Minibinder design against a Vibrionaceae GCN5 family acetyltransferase

The target is a GCN5 family acetyltransferase from Vibrionaceae, and the sequence shown may be one domain of the protein. The site spans a helical surface of mixed hydrophobic and charged residues, together with neighbouring strands and loops.

Target sequence: MKSVMRLETPRLILRQLNENDATFVNALYNTEGFLTFVGDKNIRSDIDAAVYLRSTLLPMYKQPYMGLLAVEEKVTGKPVGICGLIKRDTLDDIDLGYGFFPEYQGNGFGKEAAEAMLDIARKTLAVSQVVAITHPTNSKSLKLLDNLGFQFQGQKADDPELVLLQLTF

Starting binder, 63 residues: MSEEIKKLLEKLKKANPESQVPVIREIEEFMEDNPLTEEEREEIEEFIEEKGKRLQKNDRHFI

The binder meets the site with its second and third helices, the loop before helix 2, and its C-terminal tail. Each variant is made from, and compared with, the parent sequence, meaning the best design up to that point. All structures and outcomes here are predictions from a model, and none has been checked by experiment.

1. K53R exchanges one positive side chain for another in binder helix 3, where the lysine has no lasting contact with the target. The calculation rates the variant about level with the parent sequence. The arginine finds no steady partner either, which probably explains the tie, and K53 stays.

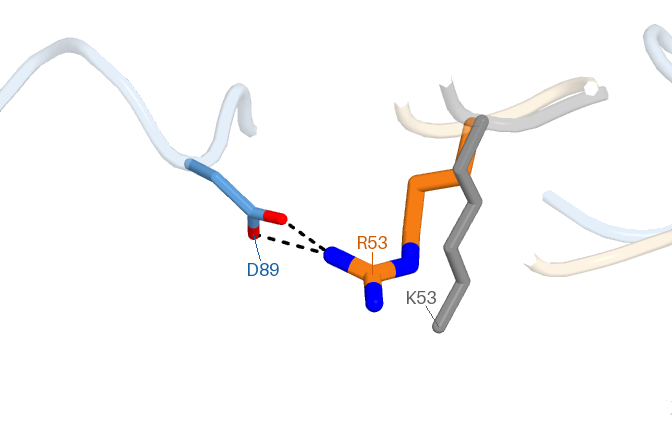
Binder substitution K53R near target D89, with the old side chain in gray, the new one in orange and the target in blue. Here and below, any dashes link polar atoms that lie close in one sampled model; the text goes by what most predictions agree on, which may be fewer bonds.

2. I24F puts an aromatic ring in binder helix 2, where the isoleucine rests against target V51. Predicted binding is essentially unchanged. The phenylalanine touches target S55 as well as V51, so there seems to be room for the ring but no net reward for it. It is not kept.

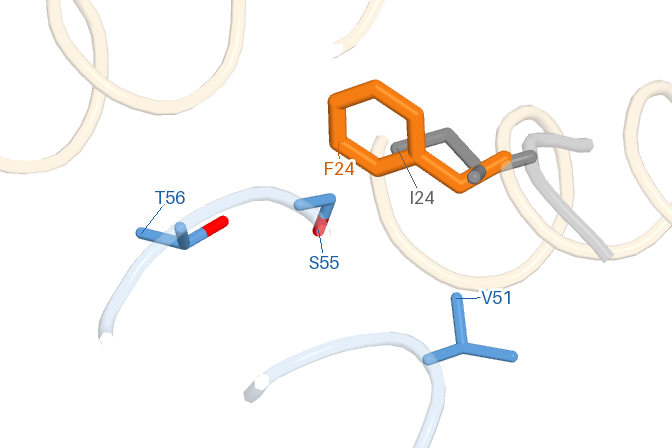
Binder substitution I24F beside target V51, S55 and T56.

3. E49Q+G52D+I63L alters helix 3 and the tail. Binder E49 lies against target P59 and forms a salt bridge with K62, binder G52 grazes target S55 and T56, and binder I63 contacts target Y98, Q105 and K140. The variant is disfavored by the calculation and dropped. It cannot be placed reliably on the target, so its contacts are unknown. Losing a charge pair or crowding an aspartate into the glycine's space could each hurt, but the effects cannot be separated.

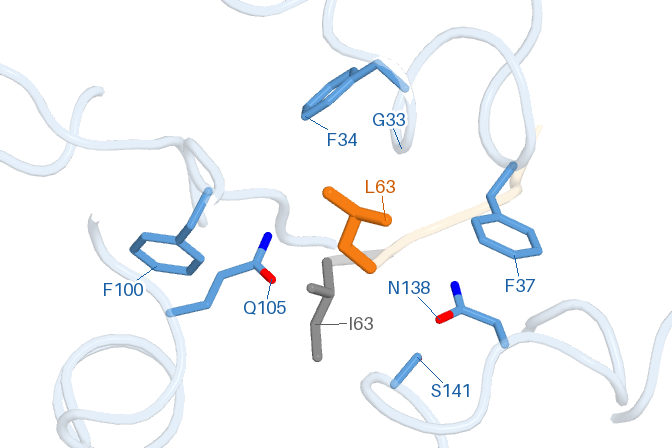
Binder substitution I63L among target residues including F34, F37, F100 and Q105.

4. P17N+R25D+R60I replaces a loop proline that lightly touches target K41, along with two arginines. Binder R25, in helix 2, lies across target I47 and V51 and pairs with D48; binder R60, in the tail, contacts target F37 and L162 and pairs with D159. The variant is expected to be a weaker binder and is set aside. Its bound arrangement is uncertain. Neither salt bridge can survive, and binder D25 may repel target D48, though no single substitution can be blamed.

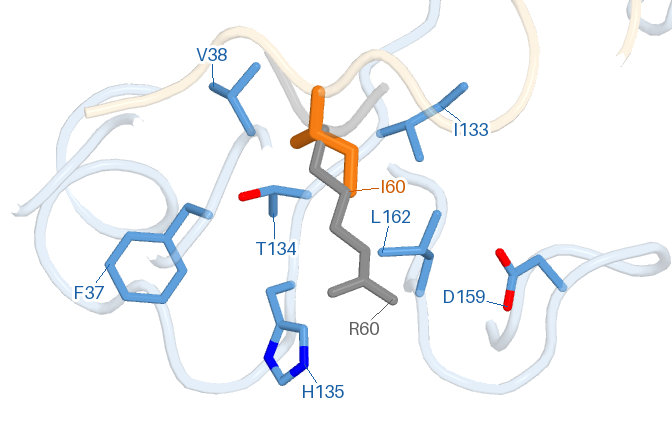
Binder substitution R60I with target residues including F37, V38, D159 and L162.

5. R25N+E28P+Q56E changes the helix 2 residues that form salt bridges with target D48 and R54. It also changes binder Q56 in helix 3, which touches target T56 and M60 and makes a backbone hydrogen bond to R88. The calculation strongly disfavors the combination, and the parent sequence stands. No dependable model of the complex emerges. Plausible causes include the missing charge pairs and the proline, which lacks the amide hydrogen needed for regular helical bonding.

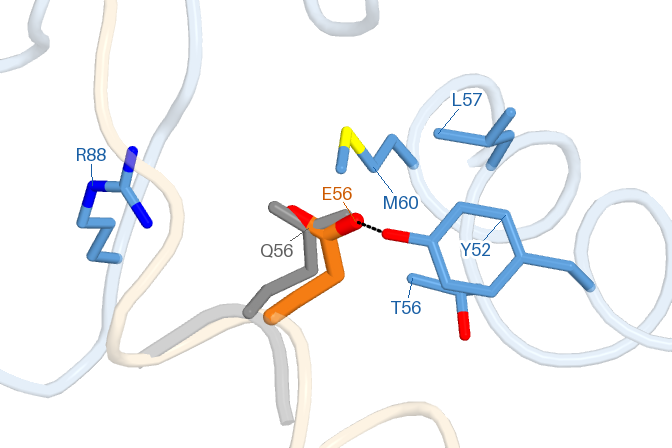
Binder substitution Q56E near target Y52, T56, L57, M60 and R88.

6. I24V trims a methyl group from the helix 2 residue that sits on target V51. This variant is expected to be a much stronger binder and becomes the parent sequence. The valine contacts target V51 and S55. Elsewhere, binder I63 picks up target G33 and F34, while binder E49 packs less closely with target K62 but keeps the salt bridge. The local contacts do not explain so large a gain, since phenylalanine also reaches S55 without benefit. The smaller side chain may let the whole binder settle differently.

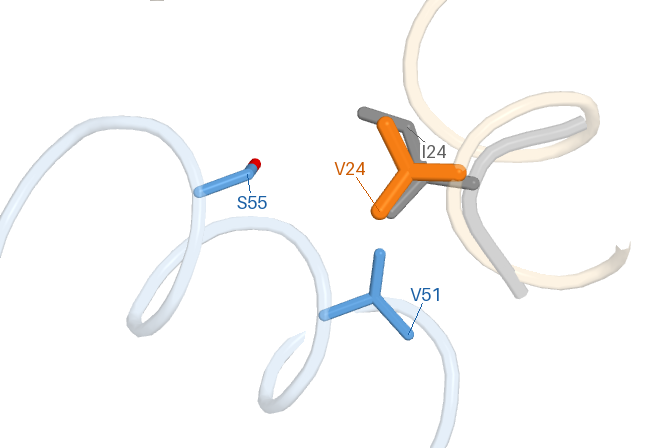
Binder substitution I24V beside target V51 and S55.

7. R60G removes a tail side chain that, in the current parent sequence, contacts target F37, V38 and L162 and forms a salt bridge with E161. The calculation disfavors it, so the arginine stays. Glycine only skims target V38, R88 and I133. The tail also shifts: binder F62 takes over target F34 from binder I63, which now meets target Q105 and K140. Lost packing, lost charge and a more flexible backbone probably all contribute.

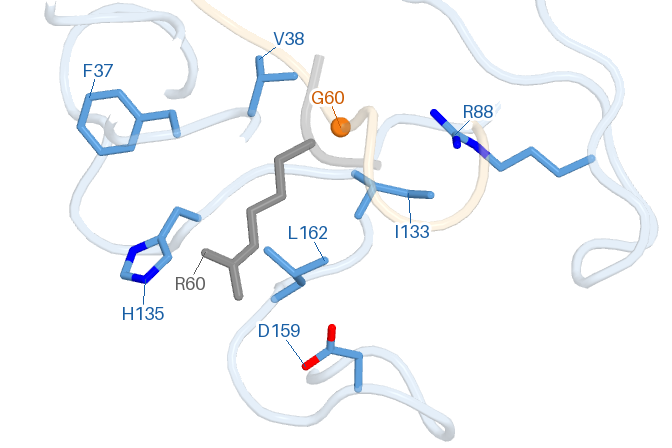
Binder substitution R60G with target residues including F37, V38, R88, I133 and L162.

8. E18K+V21S+E49Q affects three binder segments. Loop residue E18 makes a backbone hydrogen bond to target N42, binder V21 in helix 2 nestles among target D48, V51 and Y52, and binder E49 contacts target P59 and pairs with K62. A much weaker binder is expected, and the variant is discarded. Its position on the target is unresolved. Serine is likely a poor match for the valine's largely nonpolar surroundings, but the charge changes may matter too.

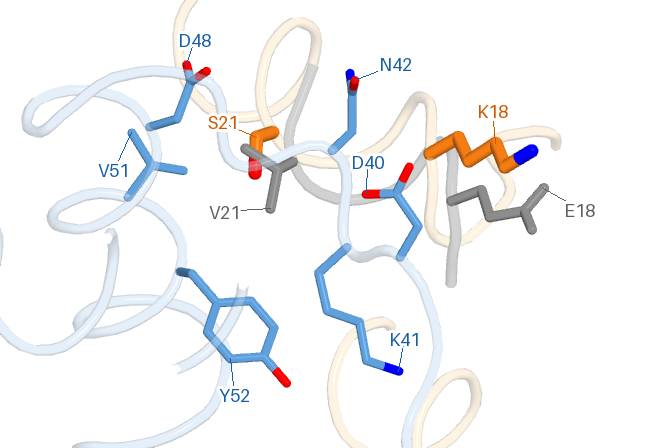
Binder substitutions V21S and E18K near target residues including N42, D48, V51 and Y52.

9. E18D+P22N+I63K changes binder E18 and the helix 2 residue P22, both in contact with target N42, and terminal I63, which lies against target G33, F34 and G99. The set is strongly disfavored by the calculation and is not carried forward. Without a trustworthy bound structure, the cause is open. Disturbed packing around target N42 and a charged lysine on a nonpolar patch are both candidates.

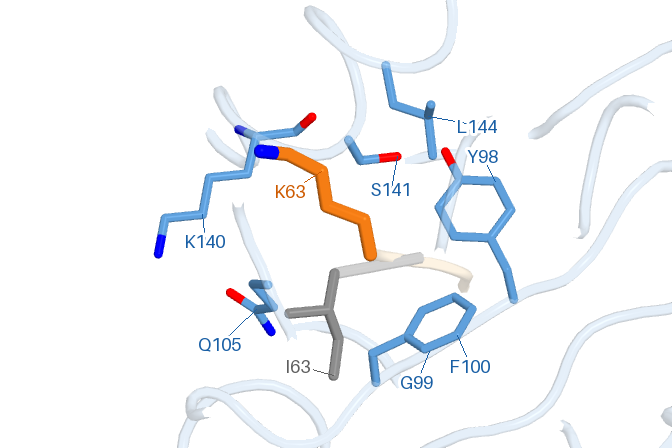
Binder substitution I63K with target residues including Y98, G99, Q105 and K140.

10. Q56F replaces the helix 3 glutamine that touches target T56 and hydrogen bonds through its backbone to target R88. The calculation favors this variant, which becomes the parent sequence. The ring keeps those interactions and adds target L57, M60, L68 and I86. These residues form a hydrophobic pocket, which a large nonpolar side chain probably fills better than a polar amide.

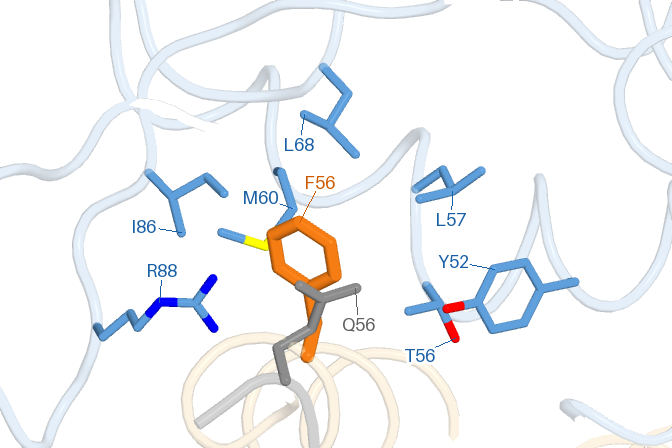
Binder substitution Q56F among target residues including T56, L57, M60, L68 and I86.

11. Q20W places tryptophan in helix 2, where the glutamine hydrogen bonds to target S55 and T56. The result is expected to be a far weaker binder, and Q20 is retained. The tryptophan still bonds to both residues and also presses against S55. However, binder F56 loses target L57 and M60, and binder K53 loses target M60. The bulky ring may displace helix 3 from the pocket, a cost apparently not repaid by new contacts from that helix to target K41, R88 and T90.

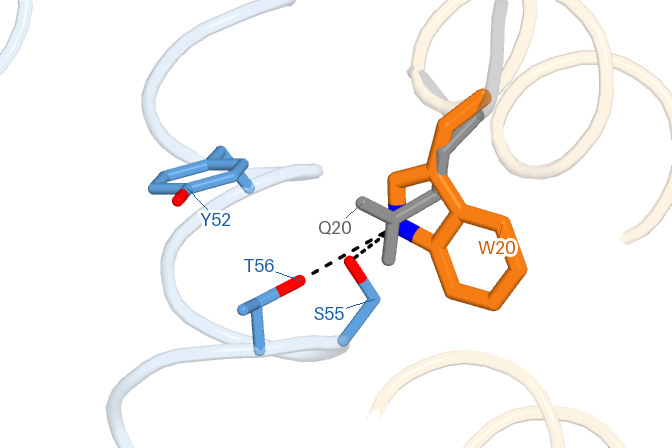
Binder substitution Q20W beside target Y52, S55 and T56.

12. F56L puts leucine in place of the binder ring that contacts target T56, L57, M60, L68 and I86. It is disfavored by the calculation, so phenylalanine remains. Leucine keeps target T56, M60 and the backbone bond to R88, but no longer reaches L57, L68 or I86. Binder K57 also loses its packing with target D89. Hydrophobicity alone seems insufficient here without the size to fill the pocket.

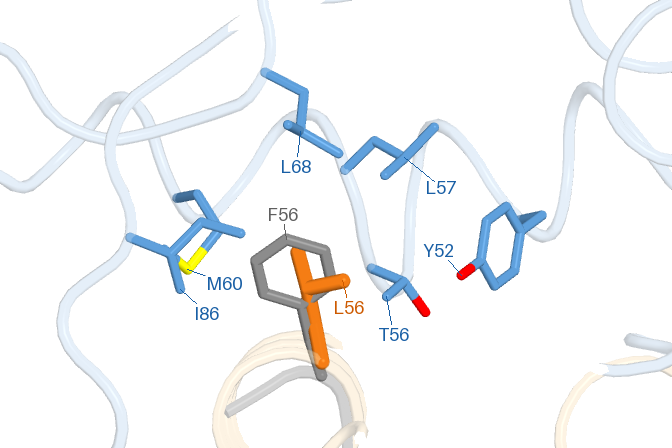
Binder substitution F56L among target residues including L57, M60, L68 and I86.

13. M1L changes the binder's first residue, which has no persistent contact with the target. The variant is neither favored nor disfavored by the calculation and is not adopted. Leucine likewise stays off the interface, the likely reason for the tie, although binder I63 gains a contact with target G99.

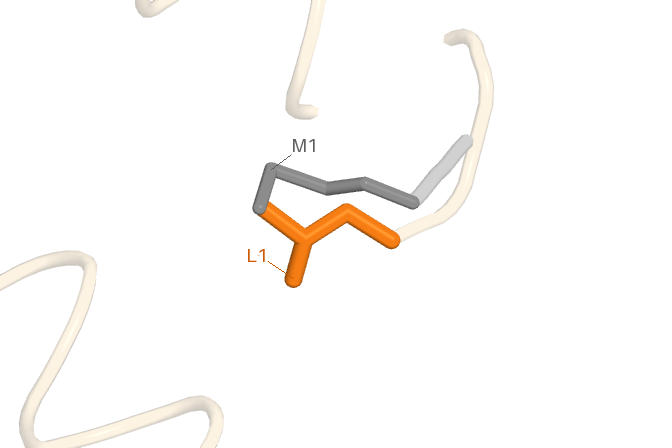
Binder substitution M1L, with no target residue near enough to draw.

14. K57R keeps the positive charge at a helix 3 position that lies against target M60, K87, R88 and D89. Binding is expected to be about the same, and the lysine stays. Arginine contacts target R88 and D89, hydrogen bonds to Q63 and makes a backbone-to-backbone bond with D89, while binder F56 loses target L57. Either long, basic side chain appears to serve.

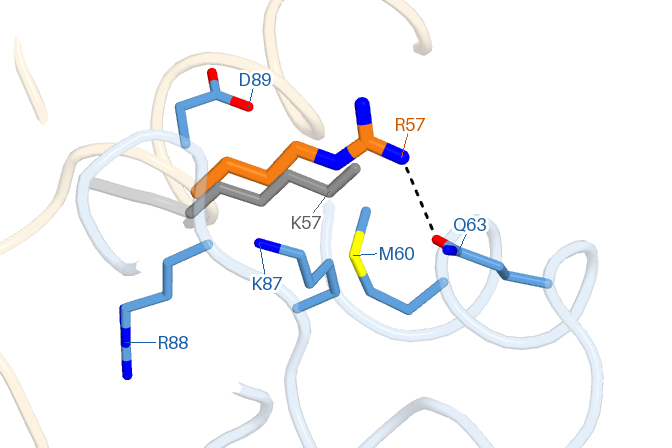
Binder substitution K57R near target M60, Q63, K87, R88 and D89.

15. E28T replaces the helix 2 glutamate that forms a salt bridge with target R54. The calculation disfavors it by a wide margin, leaving the parent sequence unchanged. The short, neutral threonine hardly reaches R54. The lost salt bridge is the simplest explanation, and threonine's low helix propensity may add to the cost.

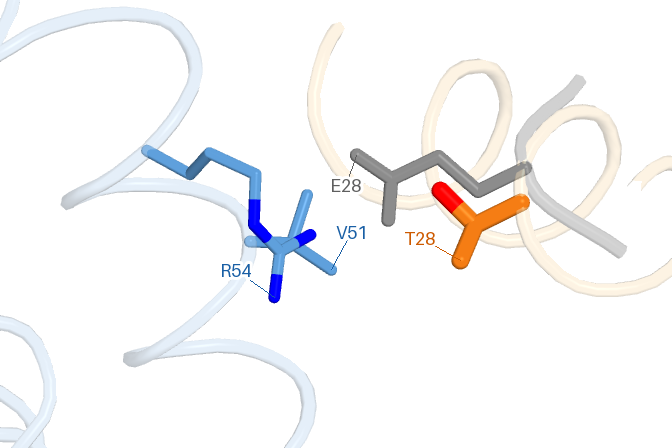
Binder substitution E28T beside target V51 and R54.

16. E45L+K53V+I63H alters helix 3 and the tail. Binder E45 has no regular target partner, binder K53 now touches target M60, and binder I63 contacts target G33 and F34 and shares a backbone hydrogen bond with Y98. The variant is expected to be a stronger binder and becomes the parent sequence. Binder L45 still makes no steady contact, while V53 covers target P59 and M60. Binder H63 lies against target F34, V38, G97 and Y98, hydrogen bonds to the Y98 backbone, and bonds through its own backbone to target T134 and S141. Binder F62 also gains target I133 and L162. A better anchored tail and added nonpolar packing may both help, but no substitution can be credited alone.

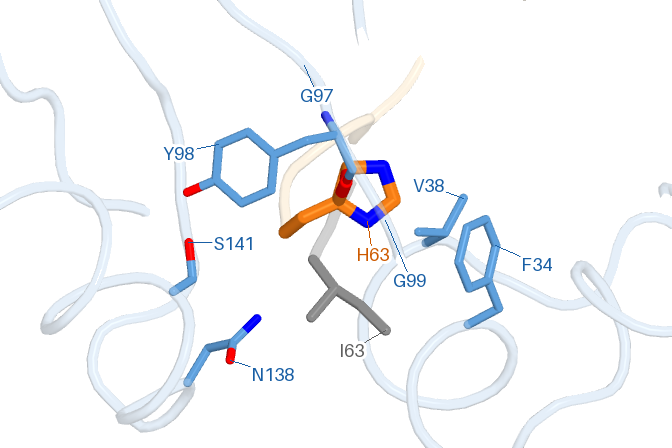
Binder substitution I63H among target residues including F34, V38, G97, Y98 and S141.

The best design overall is variant 16, which carries I24V+E45L+K53V+Q56F+I63H. The calculation strongly favors it over the starting binder, and its interface is predicted with confidence.

Final sequence: MSEEIKKLLEKLKKANPESQVPVVREIEEFMEDNPLTEEEREEILEFIEEKGVRLFKNDRHFH

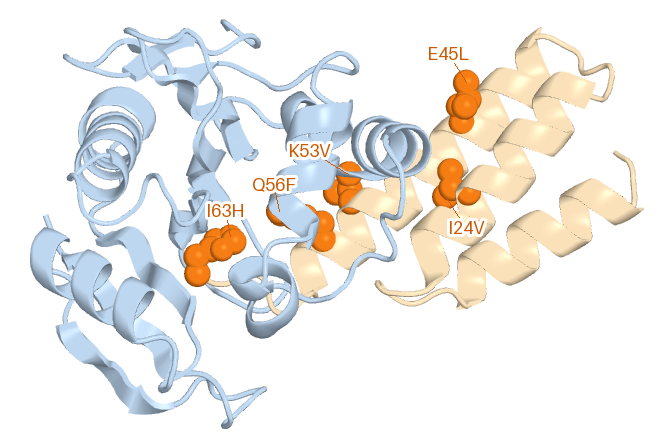
The whole final complex, with the target in pale blue, the binder in pale orange and side chains that differ from the start as orange spheres.

Against this target, the predictions favor side chains sized to their surroundings. The clearest cases are a small valine at binder position 24, against target V51 and S55, and phenylalanine at binder position 56, reaching target M60, L68 and I86. They also favor keeping binder E28 opposite target R54, binder R60 near target D159 and E161, and binder Q20 bonded to target S55 and T56. Binder position 57 accepts lysine or arginine.

Support is less direct for nonpolar V21 and V53, salt-bridging R25 and E49, and hydrogen-bonding H63 on the binder, because it comes only from combined substitutions. The predictions argue against tryptophan's bulk at binder position 20, a smaller or polar residue at 56, and short, uncharged replacements at 28 or 60.